User: How does this starting antibody Fv sit on its target, a bacterial serine acetyltransferase?

Target: MNFIAFITQDWSANSQNTKGKLIAVLFRIANWSSGRKIIRFILFPYLVFYRIVVEWVLGIELPYNLTIGEGLKVYHGQALVVHKHTVIGRNCLLRQSTTIGNNGKAGGSPSIGDNVNIGANVCIIGPITIGNNVVIGAGSVVTKSIPPGSIAVGNPARVIRQVKNTTHTYTTELLIA

Starting design: VH: EVQLQQSGPELVKPGASVKMSCKASGYFSLGGALHWVKQKPGQGLEWIGYIYIGDGETKYNEKFKGKATLTSDKSSSTAYMELSSLTSEDSAVYYCARLRLENYWGQGTLVTVSA VL: DIVMTQSPATLSVTPGDRVSLSCRASQSVDIDVHWYRQKSHESPRLLIKYAATLDSGIPSRFSGSGSGSDFTLSINSVEPEDVGVYYCQNDYGYPVTFGSGTKLEIK

The two are predicted to dock like this:
């Protein structure tokens, strides 16, 4: 993937979200720059700029060395905090006031699958896995793994719905809260 | 997709050390933990530890502290495991693997410790 | 350390049989259990993730159930290609632990 394609990989996912589009581009530039030793040295001032502007001024703690699949969406983003070892799949949506981190005790951070929609004010804590196509309701505290295709809400979060088959449960998928 | 390519078989003498490699390819090659697993011939699977290739941070099974050393090279997306003070008990196939959402296993590296 | 106890150690069956493999954790691991099949001279292959979710490409004759500490892998109608050793894996925390395995063989 060339540089231009890499830094714009989230562009279409954020077509009506200018702030998220810009945050994603800034992240991808910093991410690309940090991955190569010589380039990291030369672009160190940009990496400092990223930390000051994105993390300190905007209040969005999205470490530039994270591995995040294409199609990242960030809505608002204020007080978003993501731990450096977190893995996030493709087409995920992150919202404000959300913490994705390790529990400090055992080590390890959450692994988040593809097409995960994370509500505002969510905590996802510990060495747990969030399956593909999961929806996490706003205000939830997730301390246990969530199977693919689930809708989870609450503190502690519980699965309130699970999609088993895409073709036979199509109407159910359209009715998610 | 992550693909894991391990180094070839090793025949080594007792008391020596061996260093094997695991090259990760694909977009997530630097993300997530890369785990190492031991399997003695005809026996089950034993977790050795993990490493994050991107920053070199590790966690070890207590049983393998002092025996195994995990390192990485971010620029080549390669993890390494060095086994020291080899004995016949170290003869095994050693796998590198992703164990969470991206569940992929390398082909294994056979280590044979023989006088 | 979480000990994963598998039973039986060996299971000899006829093609078409329904079989169940058991895995018990020494403490609650919620749904953080995965099942692998390892054929001779191959790397383990993930079959079931998070106790009950089939991995992509796995035939529907495989199913998993359980939560907490007791887990079951079921094969609805065993086929000759299902020969191998089946392992359950704890993914609840560290260290990662595997069961001792159940060898499935054809009579």
């Amino acid at each position: 993937m060339n540089f231009i394609a890499f830094i714009t990989q989230d562009w279409s996912a954020n077509s009506q979200n200018t702030k998220g589009k810009l945050i994603a581009v800034l992240f991808r530039i910093a991410n690309w720059s940090s991955g190569r030793k010589i380039i990291r040295f030369i672009l160190f001032p940009y990496l400092v700029f990223y930390r000051i502007v994105v993390e300190w001024v905007l209040g969005i703690e999205l470490p530039y060395n994270l591995t995040i699949g294409e199609g990242l969406k960030v809505y608002h983003g204020q007080a978003l905090v993501v731990h450096k070892h977190t893995v996030i799949g493709r087409n995920c949506l992150l919202r404000q006031s959300t913490t994705i981190g390790n529990n400090g005790k055992a080590g390890g951070s959450p692994s988040i699958g593809d097409n995960v929609n994370i509500g505002a004010n969510v905590c996802i804590i510990g060495p747990i896995t969030i399956g593909n196509n999961v929806v996490i309701g706003a205000g939830s505290v997730v301390t246990k793994s969530i199977p693919p295709g689930s809708i989870a809400v609450g503190n502690p979060a519980r699965v309130i719905r699970q999609v088993k088959n895409t073709t036979h449960t199509y109407t159910t998928e359209l009715l998610i809260a | 997709e992550v693909q894991l390519q391990q180094s070839g078989p090793e025949l080594v003498k007792p008391g020596a050390s061996v260093k094997m490699s695991c090259k990760a390819s694909g977009y997530f090659s630097l993300g997530g933990a890369l785990h190492w697993v031991k399997q003695k011939p005809g026996q089950g699977l034993e977790w050795i530890g993990y490493i994050y290739i991107g920053d070199g941070e590790t966690k070890y099974n207590e049983k393998f502290k002092g025996k195994a050393t995990l390192t990485s090279d971010k620029s080549s997306s390669t993890a390494y495991m060095e086994l020291s003070s080899l004995t016949s008990e170290d003869s095994a196939v050693y796998y590198c693997a992703r164990l969470r959402l991206e569940n992929y296993w390398g082909q294994g590296t056979l280590v044979t410790v023989s006088a | 350390d979480i000990v994963m106890t598998q039973s039986p150690a060996t299971l000899s069956v006829t093609p078409g049989d329904r079989v169940s493999l058991s895995c018990r954790a020494s403490q609650s691991v919620d749904i953080d259990v995965h099942w692998y099949r390892q054929k001779s001279h191959e790397s383990p292959r993930l079959l079931i993730k998070y106790a009950a979710t089939l991995d992509s490409g796995i035939p529907s004759r495989f199913s998993g159930s359980g939560s907490g500490s007791d887990f079951t892998l079921s094969i609805n109608s065993v086929e000759p290609e299902d020969v191998g050793v089946y392992y359950c894996q704890n993914d609840y925390g560290y260290p990662v632990t595997f069961g001792s395995g159940t060898k499935l063989e054809i009579k």

Advisor: It rests mainly on target loops. CDR-H1 lies against Thr67 and Gly69, CDR-H2 meets Lys84 and His85, and CDR-H3 covers Ser111 and Pro127. The light chain reaches Thr129, Ser145 and Pro147.

Binder residues carry H: or L: for the heavy or light chain, while target residues have no prefix. Numbering is sequential along each chain. All structures and effects here are computational predictions, not measurements.

User: What does H:Phe28Val do in CDR-H1?

Advisor: Computed binding goes down. H:Phe28 lies against Thr67, Gly69 and Val87, a patch that the shorter, branched valine probably cannot span. The mutant cannot be placed reliably, so its contacts are unknown. The starting design remains the parent, the design on which the next edit is made.

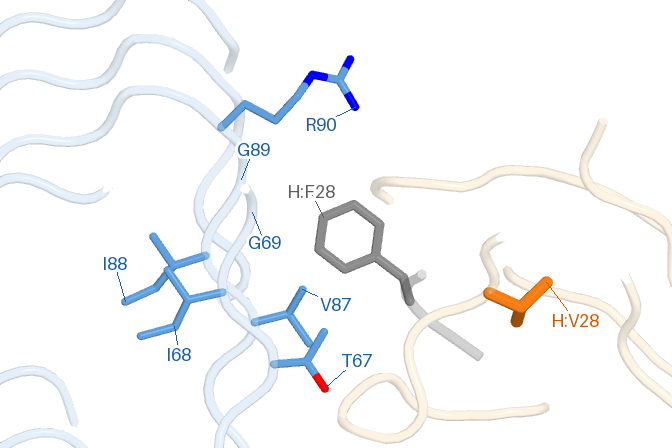
H:Phe28Val overlaid on the parent's pose near Thr67, Gly69 and Val87, with the old side chain gray, the new one orange and target residues blue. Each close-up shows one of several predicted models, with close polar atoms joined by dashes; the description keeps to bonds found in a majority of the models.

User: How about H:Arg100Leu/L:Asp32Ser?

Advisor: This pair is predicted to destabilize the complex greatly and is dropped. In the parent, H:Arg100 of CDR-H3 hydrogen-bonds to the backbone of Pro127 and Ile128, and L:Asp32 of CDR-L1 bonds to Ser145. Leucine's side chain cannot donate a hydrogen bond, and serine may be too short. With no dependable pose and both edits made together, neither can be singled out.

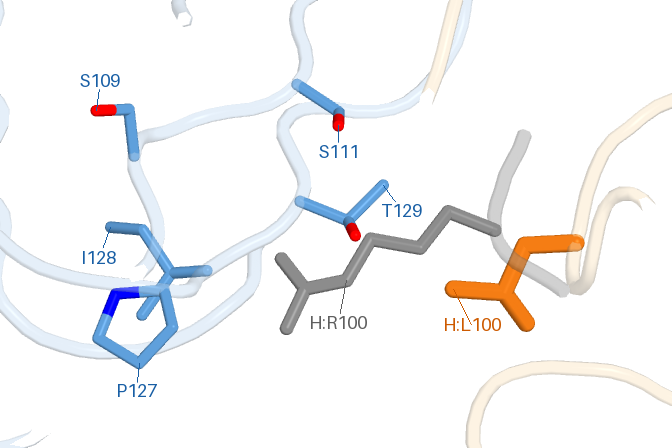
H:Arg100Leu overlaid on the parent's pose near Ser111, Pro127 and Ile128.

User: And H:Arg100Lys?

Advisor: Computed binding goes up, and this mutant becomes the parent. Lysine keeps the positive charge and the bond to the Pro127 backbone, though it gives up arginine's packing and its bond to Ile128. Elsewhere, H:Glu57 gains a hydrogen bond to His85, while H:Tyr27 loses its bonds to Arg28 and Ile68. These mixed changes do not readily explain the gain.

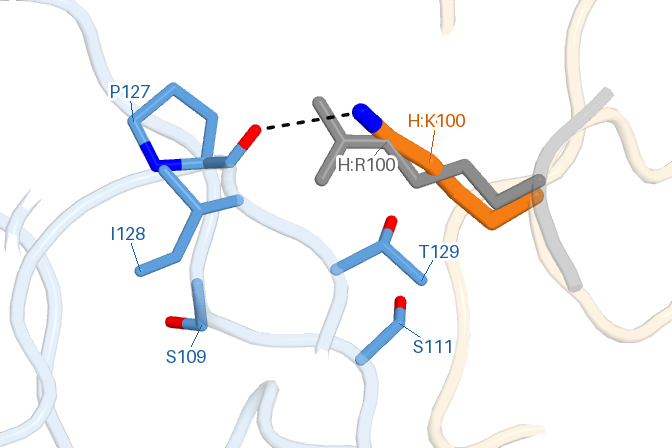
H:Arg100Lys beside Ser111, Pro127 and Ile128.

User: What happens with L:Tyr50His/L:Gly93Ile?

Advisor: Computed binding goes down sharply, so the parent stays. L:Tyr50 in CDR-L2 rests on Thr129 and hydrogen-bonds to it, while L:Gly93 in CDR-L3 only grazes Pro127. Histidine may lack tyrosine's reach, or isoleucine may crowd a loop that needs glycine. The mutant's placement is too uncertain to tell.

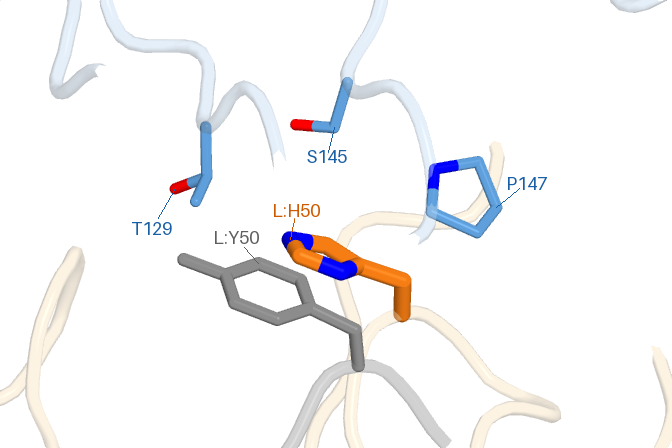
L:Tyr50His with Thr129, Ser145 and Pro147.

User: What about H:Phe28Tyr/H:Gly54Gln?

Advisor: Together they are predicted to stabilize the complex, and both carry forward. Tyrosine preserves the aromatic contact with Thr67 and Gly69. In CDR-H2, glutamine reaches the Asn65 backbone with a hydrogen bond, where glycine has no lasting contact. The bond from H:Glu57 to His85 disappears. Keeping the ring while adding polar reach plausibly helps, but the credit belongs to the pair.

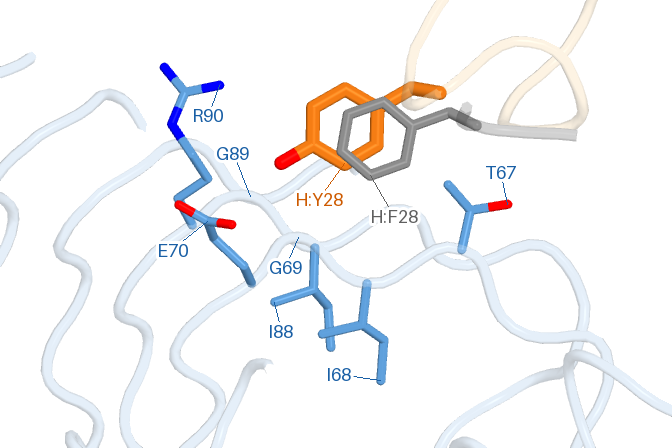
H:Phe28Tyr beside Thr67, Gly69 and Arg90.

User: Does H:Glu57Asp in CDR-H2 change anything?

Advisor: Computed binding is about level, and the parent is kept. Either acid lies against His85, so the shorter chain appears sufficient. Elsewhere, L:Ile31 gains contact with Ser145, and the H:Gly31 backbone loses a hydrogen bond to Thr67.

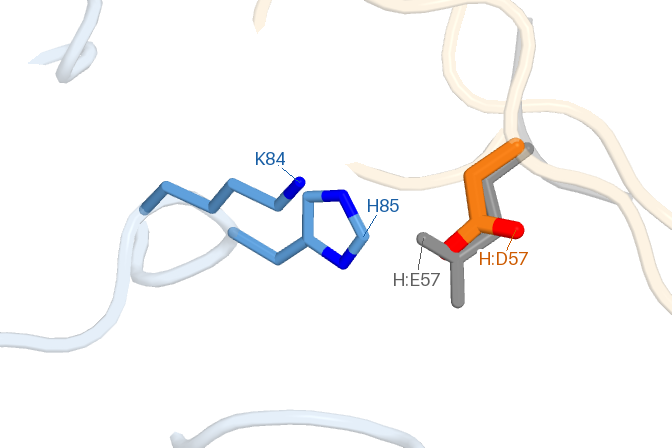
H:Glu57Asp beside Lys84 and His85.

User: How does H:Leu101Pro fare in CDR-H3?

Advisor: It is predicted to destabilize the complex, so leucine stays. Leucine nestles against Ile112 and Thr129, whereas proline touches Val87 instead. Losing that hydrophobic fit is a likely cause, and proline's constrained backbone may also bend the loop unfavorably.

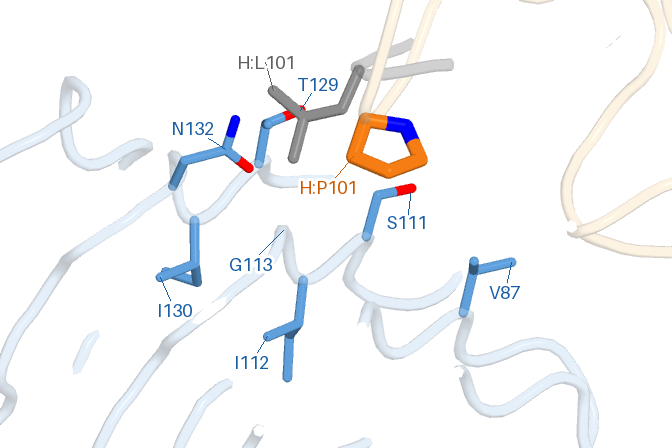
H:Leu101Pro among Val87, Ile112 and Thr129.

User: And H:Ala33Glu in CDR-H1?

Advisor: With this edit computed binding goes up, giving a new parent. Alanine makes no consistent contact, and the longer glutamate just brushes Gly108 and Ser109. A polar side chain may suit that small, polar stretch of loop, but such faint contact is a weak explanation.

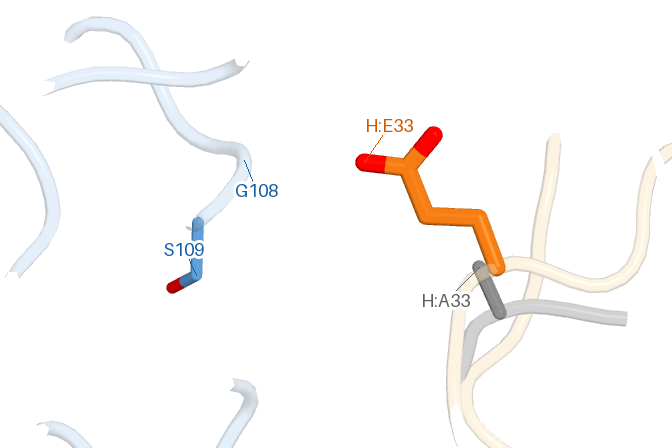
H:Ala33Glu near Gly108 and Ser109.

User: What comes of H:Gly32Trp/L:Tyr50His?

Advisor: Computed binding goes down steeply, and neither edit is kept. In CDR-H1, tryptophan only skims Val87, as glycine does, so its bulk adds no real packing. Histidine gives up tyrosine's bond to Thr129 and its packing there and on Ser145. H:Tyr27 also leaves Gly69, and H:Lys100 loses its bond to Pro127. Both mutants containing L:Tyr50His fare badly, which casts suspicion on it without isolating it.

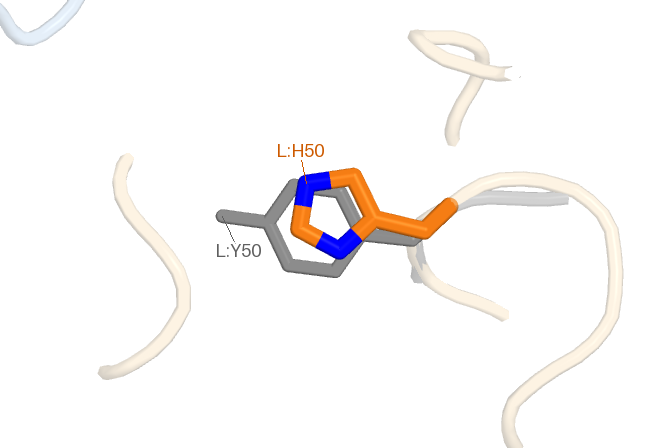
L:Tyr50His with the parent overlaid on the mutant's pose and no target residue close enough to draw.

User: What does H:Glu57Asp do on the current parent?

Advisor: Predicted stability is essentially unchanged, so glutamate stays. In this background both acids form a salt bridge with Lys84 and lean on His85. Aspartate adds a hydrogen bond to His85, and L:Tyr94 gains contact with Gly108, with no evident benefit.

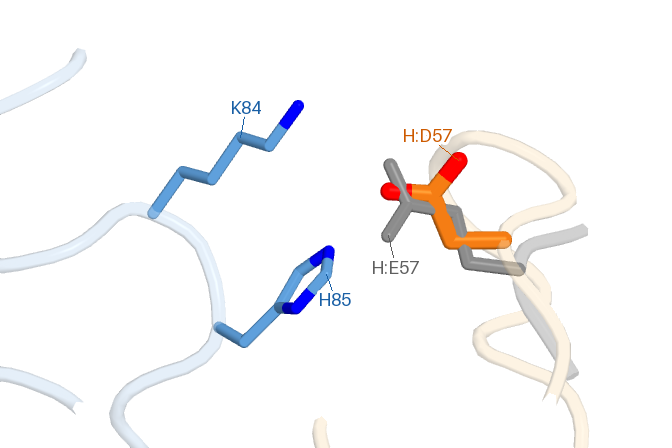
H:Glu57Asp with Lys84 and His85.

User: What about H:Leu99Phe in CDR-H3?

Advisor: Phenylalanine is predicted to stabilize the complex and joins the parent. Neither residue touches the target consistently, so direct contacts do not explain this. The larger ring might support the loop from within the antibody, but that is conjecture.

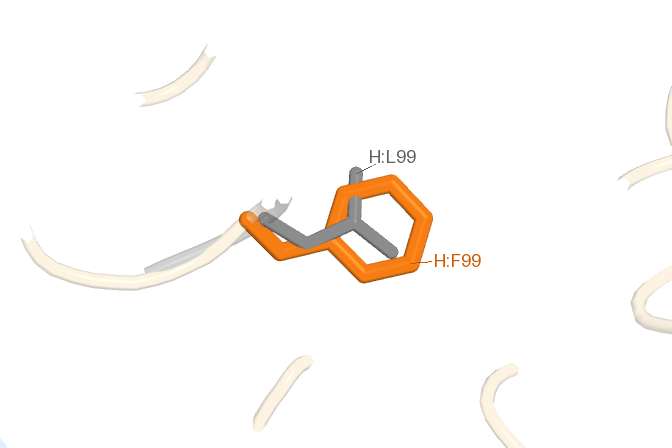
H:Leu99Phe, with no target residue close enough to draw.

User: And H:Tyr27Phe in CDR-H1?

Advisor: Computed binding hardly moves, and the parent stands. Both rings lie on Gly69 and Arg90, and phenylalanine also touches Ile68. Neighboring H:Tyr28 loses its hydrogen bond to the Arg90 backbone. The hydroxyl of H:Tyr27 seems dispensable here.

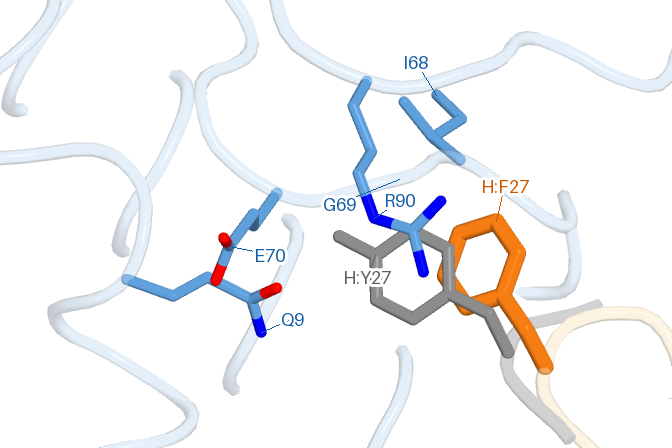
H:Tyr27Phe beside Ile68, Gly69 and Arg90.

User: How does H:Glu57Asp behave with H:Phe99 in place?

Advisor: Again computed binding holds steady, and the edit is not adopted. Aspartate retains the Lys84 salt bridge and His85 packing while adding a bond to His85. The position appears to tolerate either length of acid.

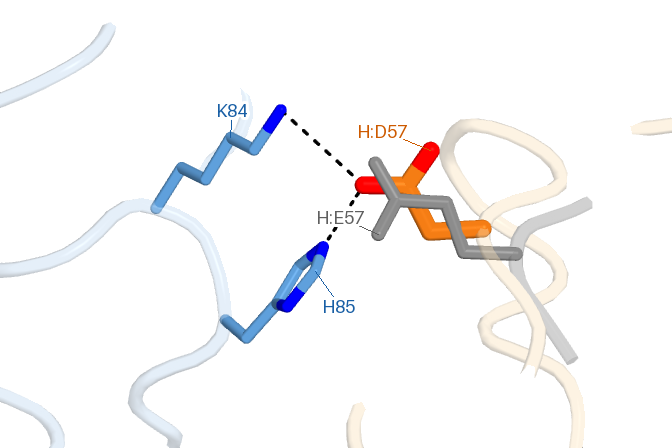
H:Glu57Asp next to Lys84 and His85.

User: What is the effect of H:Tyr52Gly/L:Tyr94Gly?

Advisor: The pair is predicted to destabilize the complex severely, so both tyrosines stay. H:Tyr52 in CDR-H2 lies against His85 and L:Tyr94 in CDR-L3 against Gly108, and the glycines keep neither contact. The H:Glu57 salt bridge also goes, as do the bonds from H:Lys100 to Pro127 and L:Tyr50 to Thr129, although L:Tyr50 picks up Pro148. Removing the rings appears to loosen the wider interface.

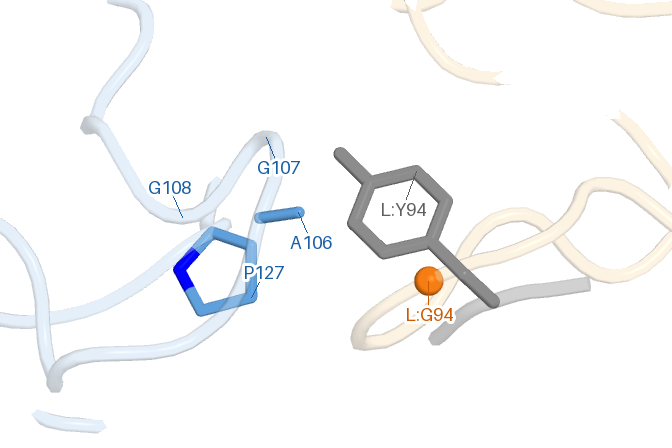
L:Tyr94Gly near Gly107, Gly108 and Pro127.

User: And H:Tyr52Ser alone?

Advisor: Computed binding goes down by a large margin, leaving the parent in place. Serine loses the contact with His85, and H:Glu57 trades its Lys84 salt bridge for a hydrogen bond to His85. This single edit shows that H:Tyr52 matters in its own right, probably because its ring both covers His85 and helps position the nearby acid.

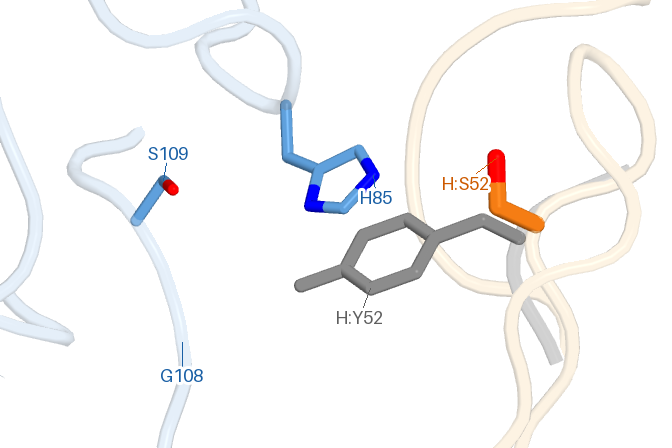
H:Tyr52Ser near His85, Gly108 and Ser109.

User: What does L:Thr53Tyr do in CDR-L2?

Advisor: It leaves predicted stability about the same and is not carried forward. Threonine only brushes Pro148, while tyrosine rests on Pro147 and hydrogen-bonds to Gln162. The added contacts bring no clear gain, perhaps because immobilizing a larger side chain offsets them.

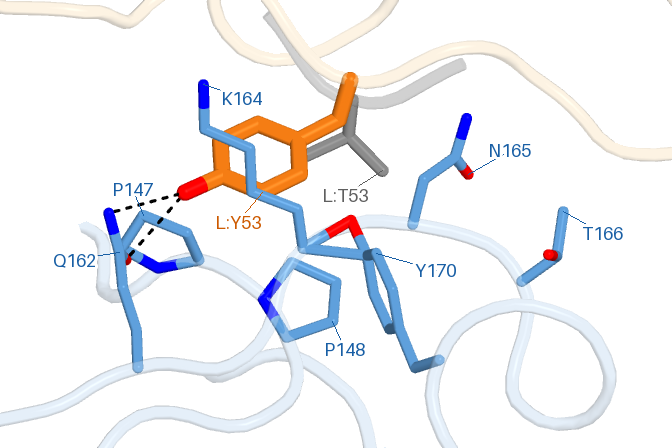
L:Thr53Tyr beside Pro147, Pro148 and Gln162.

User: Which design comes out best overall?

Advisor: The one carrying H:Phe28Tyr/H:Ala33Glu/H:Gly54Gln/H:Leu99Phe/H:Arg100Lys. Its computed binding is far above the starting design's, and its interface is predicted with confidence.

Final design: VH: EVQLQQSGPELVKPGASVKMSCKASGYYSLGGELHWVKQKPGQGLEWIGYIYIQDGETKYNEKFKGKATLTSDKSSSTAYMELSSLTSEDSAVYYCARFKLENYWGQGTLVTVSA VL: DIVMTQSPATLSVTPGDRVSLSCRASQSVDIDVHWYRQKSHESPRLLIKYAATLDSGIPSRFSGSGSGSDFTLSINSVEPEDVGVYYCQNDYGYPVTFGSGTKLEIK

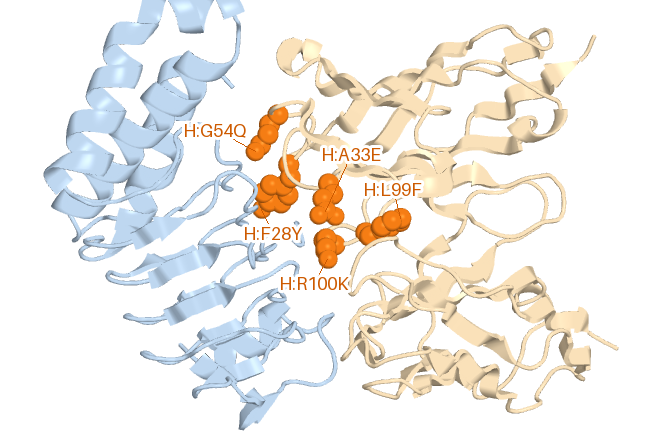
The whole final complex, with the target pale blue, the binder pale orange and side chains that differ from the start as orange spheres.

User: What does this target want from a binder?

Advisor: The predictions favor aromatic rings laid against its loops, with polar groups reaching exposed backbone. The clearest case is H:Tyr52 on His85, beside H:Glu57, where either acid can pair with Lys84. In CDR-H1, tyrosine or phenylalanine serves at H:27. H:Tyr28 ends up against Thr67 and Gly89, hydrogen-bonded to Asp114 and the Arg90 backbone. H:Gln54, introduced with it, bonds to the Lys84 backbone in the final model.

In CDR-H3, they favor lysine at H:100 for the Pro127 backbone and leucine at H:101 for the patch around Ile112. Glutamate at H:33 and phenylalanine at H:99 also help, despite little or no direct contact. On the light chain, L:Tyr50 on Thr129, L:Asp32 on Ser145 and L:Tyr94 on Gly108 look worth keeping, though that evidence comes only from paired edits.

The predictions argue against shrinking the rings at H:28 and H:52 or putting proline at H:101. Less certainly, they disfavor leucine at H:100 and bulky replacements for H:Gly32 and L:Gly93. Extra contacts alone, as with tyrosine at L:53, need not raise computed binding.